User: The target is the DUF1488 domain-containing protein from Rhizobacter sp. Root1221.
Target sequence: MRQLRRHPSPQPGRSARLFTRSLAMTTPFPAFFHPDSKAVRFSVLIDDQPVGASITQSTLHYRFRPTSVNEDPLETYTANAKQIEDAVRRRVAEGSLEPVMVREFDLRQGV
Starting nanobody, numbered sequentially: DVQLVESGGGLVQPGGSLRLSCAASESIENIFAMAWYRQGPGEQRELVAVIAWGEIKIYADSVKGRFTISRDNAKNMVYLLMSNLRPEDTAVYYCNRFKRGPWGQGTQVTVSS

Predicted structure:
Amino acid sequence: MRQLRRHPSPQPGRSARLFTRSLAMTTPFPAFFHPDSKAVRFSVLIDDQPVGASITQSTLHYRFRPTSVNEDPLETYTANAKQIEDAVRRRVAEGSLEPVMVREFDLRQGV
Amino acid sequence: DVQLVESGGGLVQPGGSLRLSCAASESIENIFAMAWYRQGPGEQRELVAVIAWGEIKIYADSVKGRFTISRDNAKNMVYLLMSNLRPEDTAVYYCNRFKRGPWGQGTQVTVSS
Repeated sequence: MRQLRRHPSPQPGRSARLFTRSLAMTTPFPAFFHPDSKAVRFSVLIDDQPVGASITQSTLHYRFRPTSVNEDPLETYTANAKQIEDAVRRRVAEGSLEPVMVREFDLRQGV
Repeated sequence: DVQLVESGGGLVQPGGSLRLSCAASESIENIFAMAWYRQGPGEQRELVAVIAWGEIKIYADSVKGRFTISRDNAKNMVYLLMSNLRPEDTAVYYCNRFKRGPWGQGTQVTVSS
């Protein structure tokens, strides 16, 4: 019997990891999964200003968990937060305004 | 570039209440965090309250339990409900994006017997 659809997503970002990168930068704003947009919403401190950003569940899956099933997008985000945050920093440096919607292209190495 | 206009200030007696409003020129749903600040006579501007994505609300210690920040995305409004006002709450109140300038004219709140 396939009961996998009963598996609720972990709680939204309100239960976000206590040890996210954002805590190390003194922001009190944890990342969370936003069900309506199917994206993790988060912020990045840039010049002491929090910049809002998001990354979809699909992008997290195809970039970081391509062979997994039933993975938790917030856990995938947390495991890869540095790379995702660096992408936001590059987008802002190139003139993007909040919210920065991170695309797979933004996660490729090199400039 | 969001334009923000504060209103709702006035003269009120100690213990009274006021609701400040902040009208935005465009959708606030896409703004990560909005904040109220205040600047009293001869003082530096200080943070009063923040509202951010995920309904995170943060208050200065001096106003906890008396002030409530909220927002209405449909109306593009941010509010500050001030209760049990004290003379030391007298200030010009400003609305802005959290940790952003430039500053508008603000709205004057005067708490005086």

Model: All structures and outcomes here come from computational predictions assessed at the interface, not from measurements.

User: Is the F32N/W53Y variant likely to gain or lose affinity?

Model: It is predicted to lose a great deal. Binder F32, in CDR1, packs against target F29, S43, P50 and G52, while W53, in CDR2, meets target F32, R41, G52 and P99. In a different pose, N32 gains hydrogen bonds but loses target F29, and Y53 loses target G52 and P99. Polar contacts seem a poor substitute for this aromatic packing. The starting design remains the reference for the next swaps.

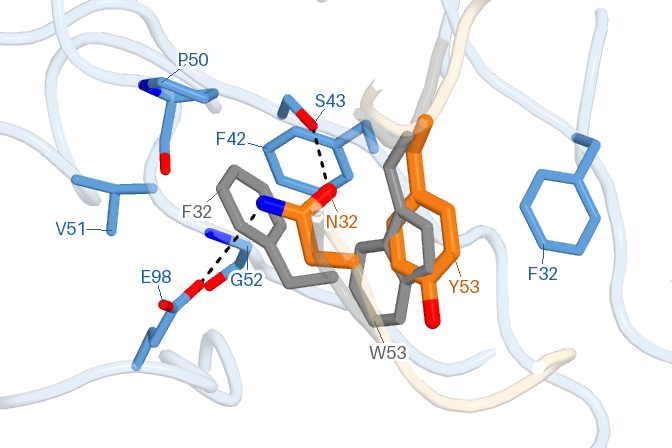
F32N/W53Y near target F32, S43 and E98, with old side chains gray, new ones orange and target residues blue. The close-ups each come from a single predicted structure, whose polar contacts are dashed; the text follows the consensus of the predictions, so the two can differ.

User: Does A52W/K99Q bind more tightly than the reference?

Model: No, predicted binding is far weaker. Binder A52 sits against target F29, and K99, in CDR3, forms a salt bridge with target D48. The variant has no reliable pose. Tryptophan may crowd the site and glutamine removes the charge, but their effects cannot be separated.

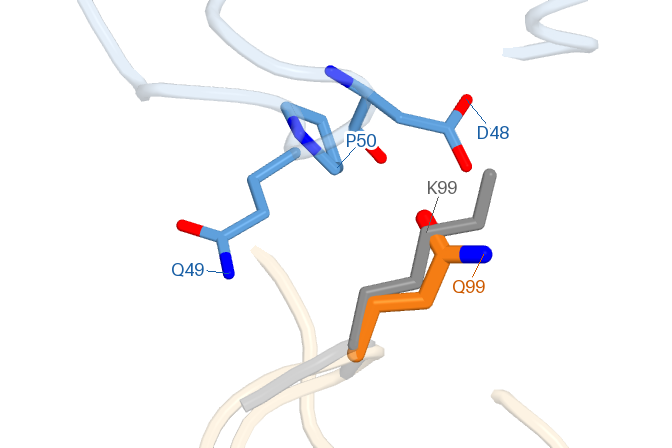
K99Q beside target D48, Q49 and P50, overlaid on the earlier pose.

User: How does G54Y/I58V fare?

Model: Far worse, by prediction. In CDR2, G54 only grazes target F32, while I58 rests on target F29. No dependable pose emerges, so crowding by tyrosine and thinner packing from valine are only guesses.

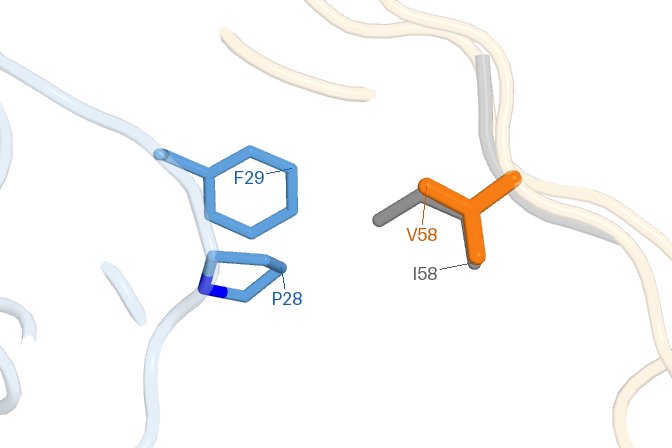
I58V beside target P28 and F29, overlaid on the earlier pose.

User: Would F32Y/A52F compromise the binder's hold?

Model: Yes, severely, according to the modelling. Both original residues touch target F29, and both swaps add bulk there. The variant cannot be placed confidently, perhaps because space around that ring is limited.

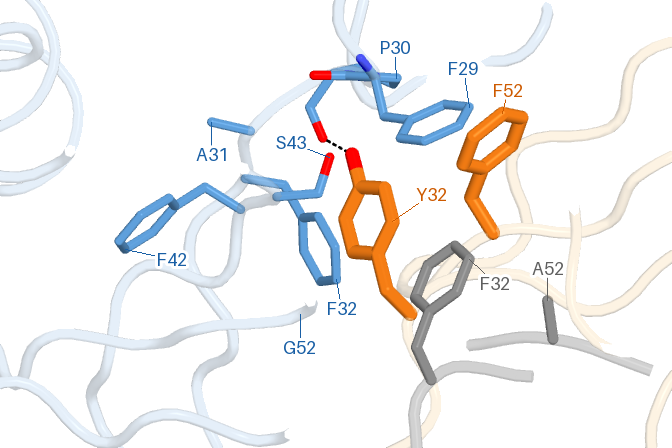
F32Y/A52F near target F29, S43 and G52.

User: Does F98W/R100Y hold on as well as the reference?

Model: Yes, and it is predicted to hold better. In a different pose, CDR3's W98 keeps the phenylalanine's contacts with target F29 and P50 and adds T20. Y100 gives up arginine's hydrogen bond to target Q49 and only brushes L4 and E98. The broader tryptophan ring is a plausible, unproven cause. This becomes the reference.

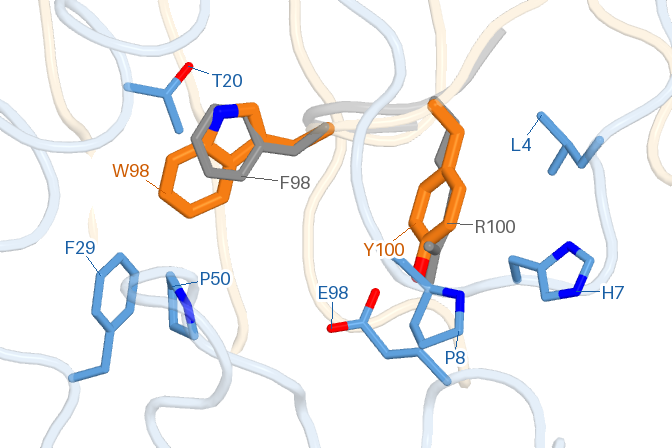
F98W/R100Y with target T20, F29, P50 and E98.

User: Does R97H/Y100L retain, exceed or fall short of the reference's binding?

Model: It falls far short in the prediction, with no trustworthy pose. Binder R97 hydrogen-bonds to the backbone of target E98, whereas Y100 makes little contact. Histidine's shorter reach may matter, though the leucine could also contribute.

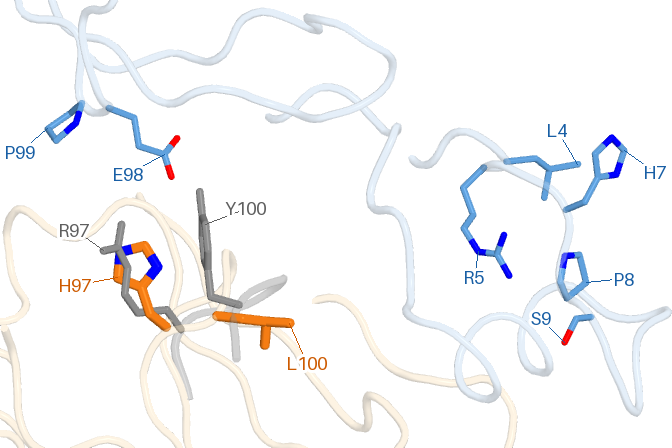
R97H/Y100L near target L4, E98 and P99.

User: Is G54T/K99F likely to gain or lose affinity?

Model: A large loss is expected. Binder K99 now packs on target Q49, bonds to the P50 backbone and pairs with E98. Phenylalanine cannot form a salt bridge, and threonine may restrict CDR2 where glycine allows flexibility. Without a credible pose, both explanations stay tentative.

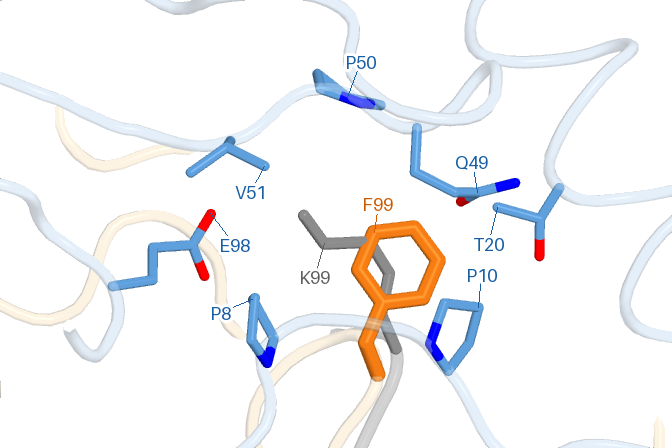
K99F near target Q49, P50 and E98, overlaid on the earlier pose.

User: Does E29D/I56S bind more tightly?

Model: Yes, tighter binding is predicted. Binder E29, in CDR1, lies near the like charge of target D36. As the pose shifts, the shorter D29 forms a salt bridge and a backbone hydrogen bond with target R41. In CDR2, S56 touches target F29 just as isoleucine does. Better charge pairing may help, and both swaps enter the reference.

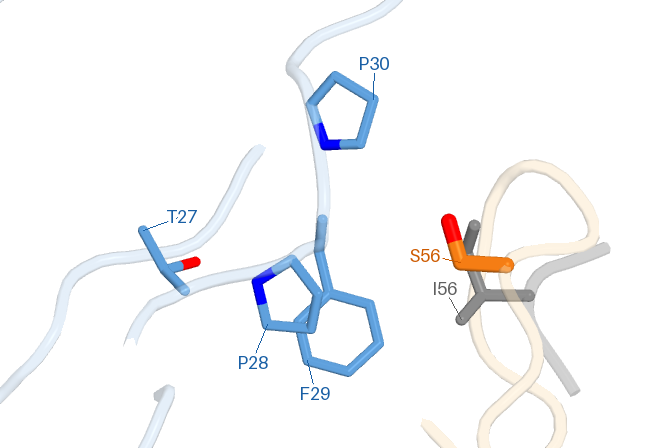
I56S beside target P28 and F29.

User: How does W98F/K99R fare?

Model: About equally, in the model. With a shifted pose, binder F98 keeps target P50 but trades T20 and F29 for L23. R99 preserves the bonds to target P50 and E98 and adds R17 and L18, while binder F32 gains target V51. Keeping a ring and a positive charge seems sufficient here. The reference is unchanged.

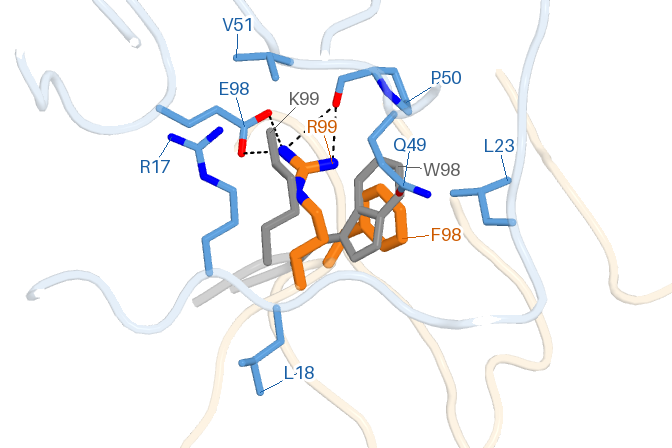
W98F/K99R with target R17, L23, P50 and E98.

User: Would D29E/G54S compromise the hold?

Model: Unlikely; the predicted hold stays about the same. Binder E29 loses the salt bridge to target R41, keeps the backbone bond and again approaches D36. Meanwhile S54 packs on target F32. The pose shifts, with binder W53 gaining target G52 and binder L47 losing target L23. Gains may offset losses, or that salt bridge may matter little. Neither swap is kept.

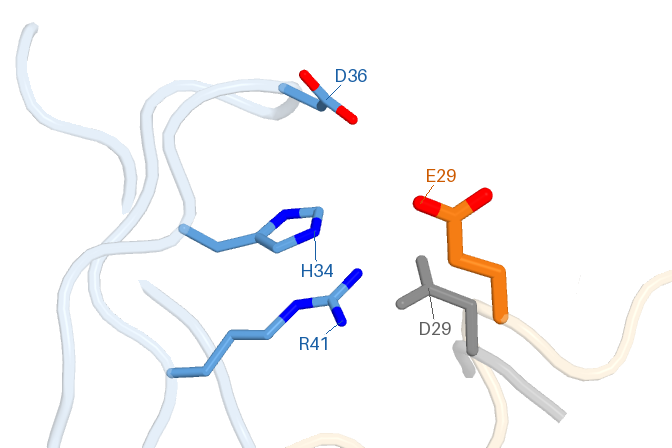
D29E near target H34, D36 and R41.

User: Does D29T/F32Y hold on as well as the reference?

Model: No, it is predicted to hold far less well, and its pose is uncertain. Threonine removes the charge facing target R41, and tyrosine adds a hydroxyl where binder F32 meets target F29, S43, G52 and E98. F32Y also features in round four's large loss, which casts suspicion on it without isolating it.

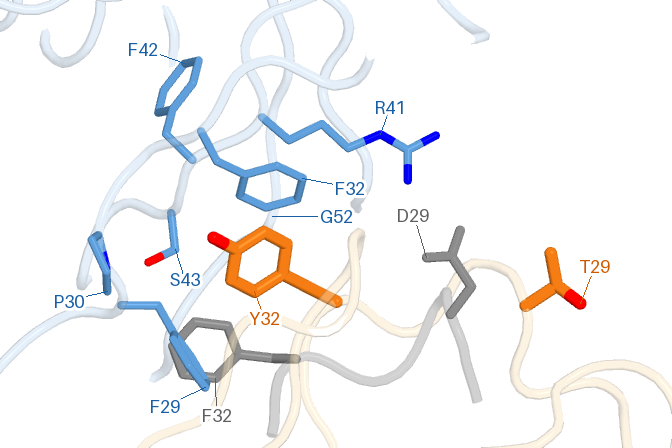
D29T/F32Y near target F29, R41 and S43.

User: Does D29N/R97L retain, exceed or fall short of the reference's binding?

Model: It is computed to fall short. In a shifted pose, binder N29 keeps the backbone bond to target R41 but loses the salt bridge. L97 loses arginine's bond to the target E98 backbone and finds no stable contact. Either missing polar link could be responsible.

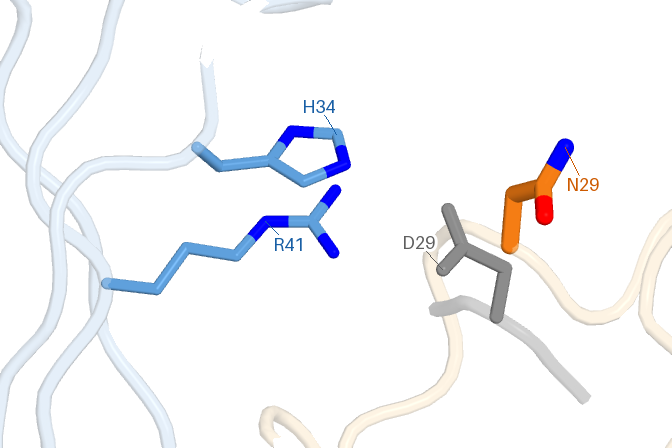
D29N beside target H34 and R41.

User: Is S56A/Y100R likely to gain or lose affinity?

Model: It is predicted to gain. Binder A56 keeps serine's contact with target F29. In a different pose, the restored R100 packs on target Q49 and hydrogen-bonds to the P50 backbone, whereas tyrosine only skims E98. Arginine's long, hydrogen-bonding side chain seems to suit this spot, though alanine may share the credit. This is the new reference.

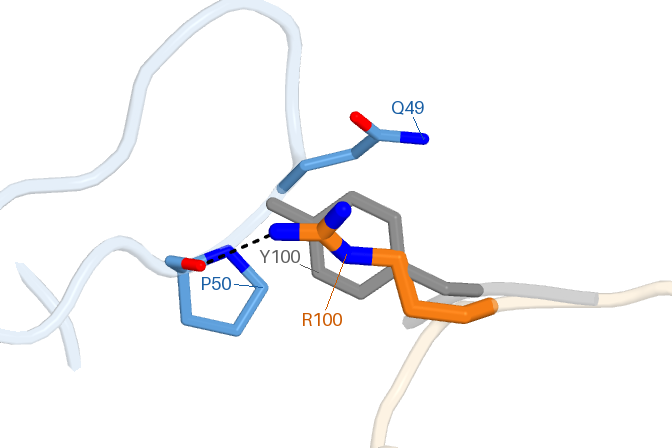
Y100R beside target Q49 and P50.

User: Does I31L/W53L bind more tightly?

Model: No, modelled binding is far weaker, with no reliable pose. Binder I31, in CDR1, hardly reaches target E98, but W53 spans target F32, R41, G52, A53 and P99. Leucine probably cannot cover that much surface, although I31L could also disturb its loop.

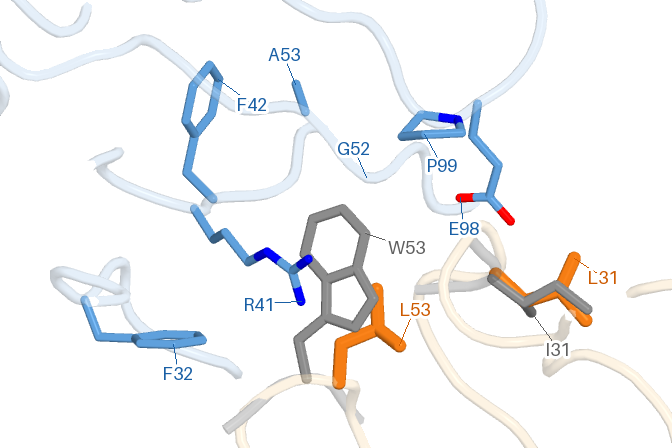
W53L near target F32, R41 and P99, overlaid on the earlier pose.

User: How does V50P/I58D fare?

Model: The prediction is far worse. Binder V50 and I58, both in CDR2, pack on target F29, with I58 also reaching P28. After a shift in pose, the proline has no stable contact and the aspartate only grazes target T27. Binder W98 loses target P28, although K99 gains a bond to the target D48 backbone. The swaps appear to break up the hydrophobic cluster around target F29.

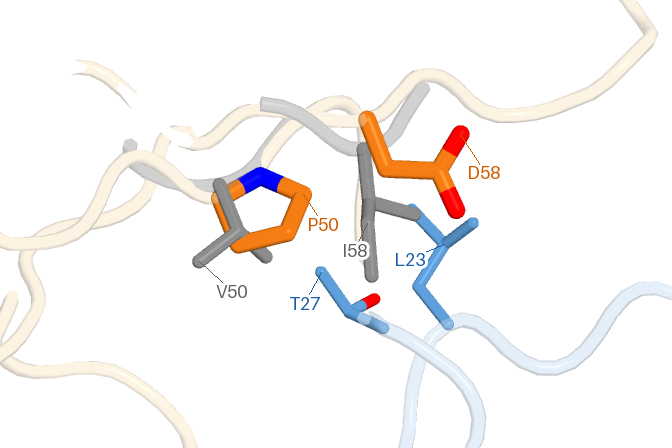
V50P/I58D with target L23 and T27.

User: Would W53V/I58Y compromise the hold?

Model: Yes, a severe loss is predicted, and no convincing pose appears. Valine removes the broad ring lying against target F32, R41 and P99, while tyrosine adds bulk beside target P28 and F29. Either could be at fault.

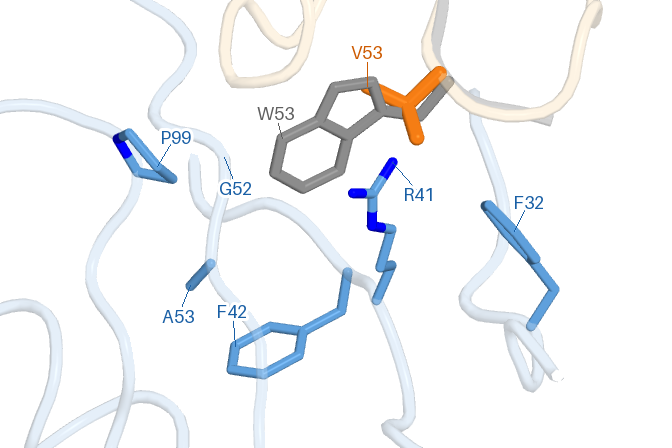
W53V near target F32, R41 and P99, overlaid on the earlier pose.

User: Which design is best overall, and what does this target want?

Model: The round thirteen design, carrying E29D/I56A/F98W relative to the start. It is predicted to bind far better than the starting nanobody, with a confidently modelled interface.

Final sequence: DVQLVESGGGLVQPGGSLRLSCAASESIDNIFAMAWYRQGPGEQRELVAVIAWGEAKIYADSVKGRFTISRDNAKNMVYLLMSNLRPEDTAVYYCNRWKRGPWGQGTQVTVSS

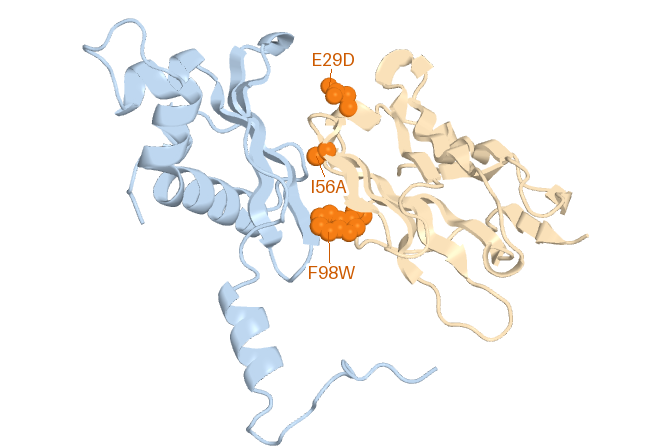
The final complex, target pale blue and binder pale orange, with side chains that differ from the start as orange spheres.

The predictions favor a hydrophobic cluster around target F29, built from binder F32, V50, A52, A56, I58 and W98, with binder W53 covering the neighbouring patch at target F32, R41 and P99. Position 98 suits an aromatic ring, while 56 accepts small side chains.

Around this core they favor complementary charges: binder D29 facing target R41, R97 facing target E98, and lysine or arginine at 99, near target D48 or E98. Binder R100 adds contacts with target Q49 and P50. Glutamate at 29 is tolerated alongside serine at 54.

They argue against replacing binder F32, W53 or I58, putting large rings at 52, proline at 50, or threonine or tyrosine at 54, and removing the positive charge at 97 or 99. Because every swap comes paired with another, these preferences remain inferences.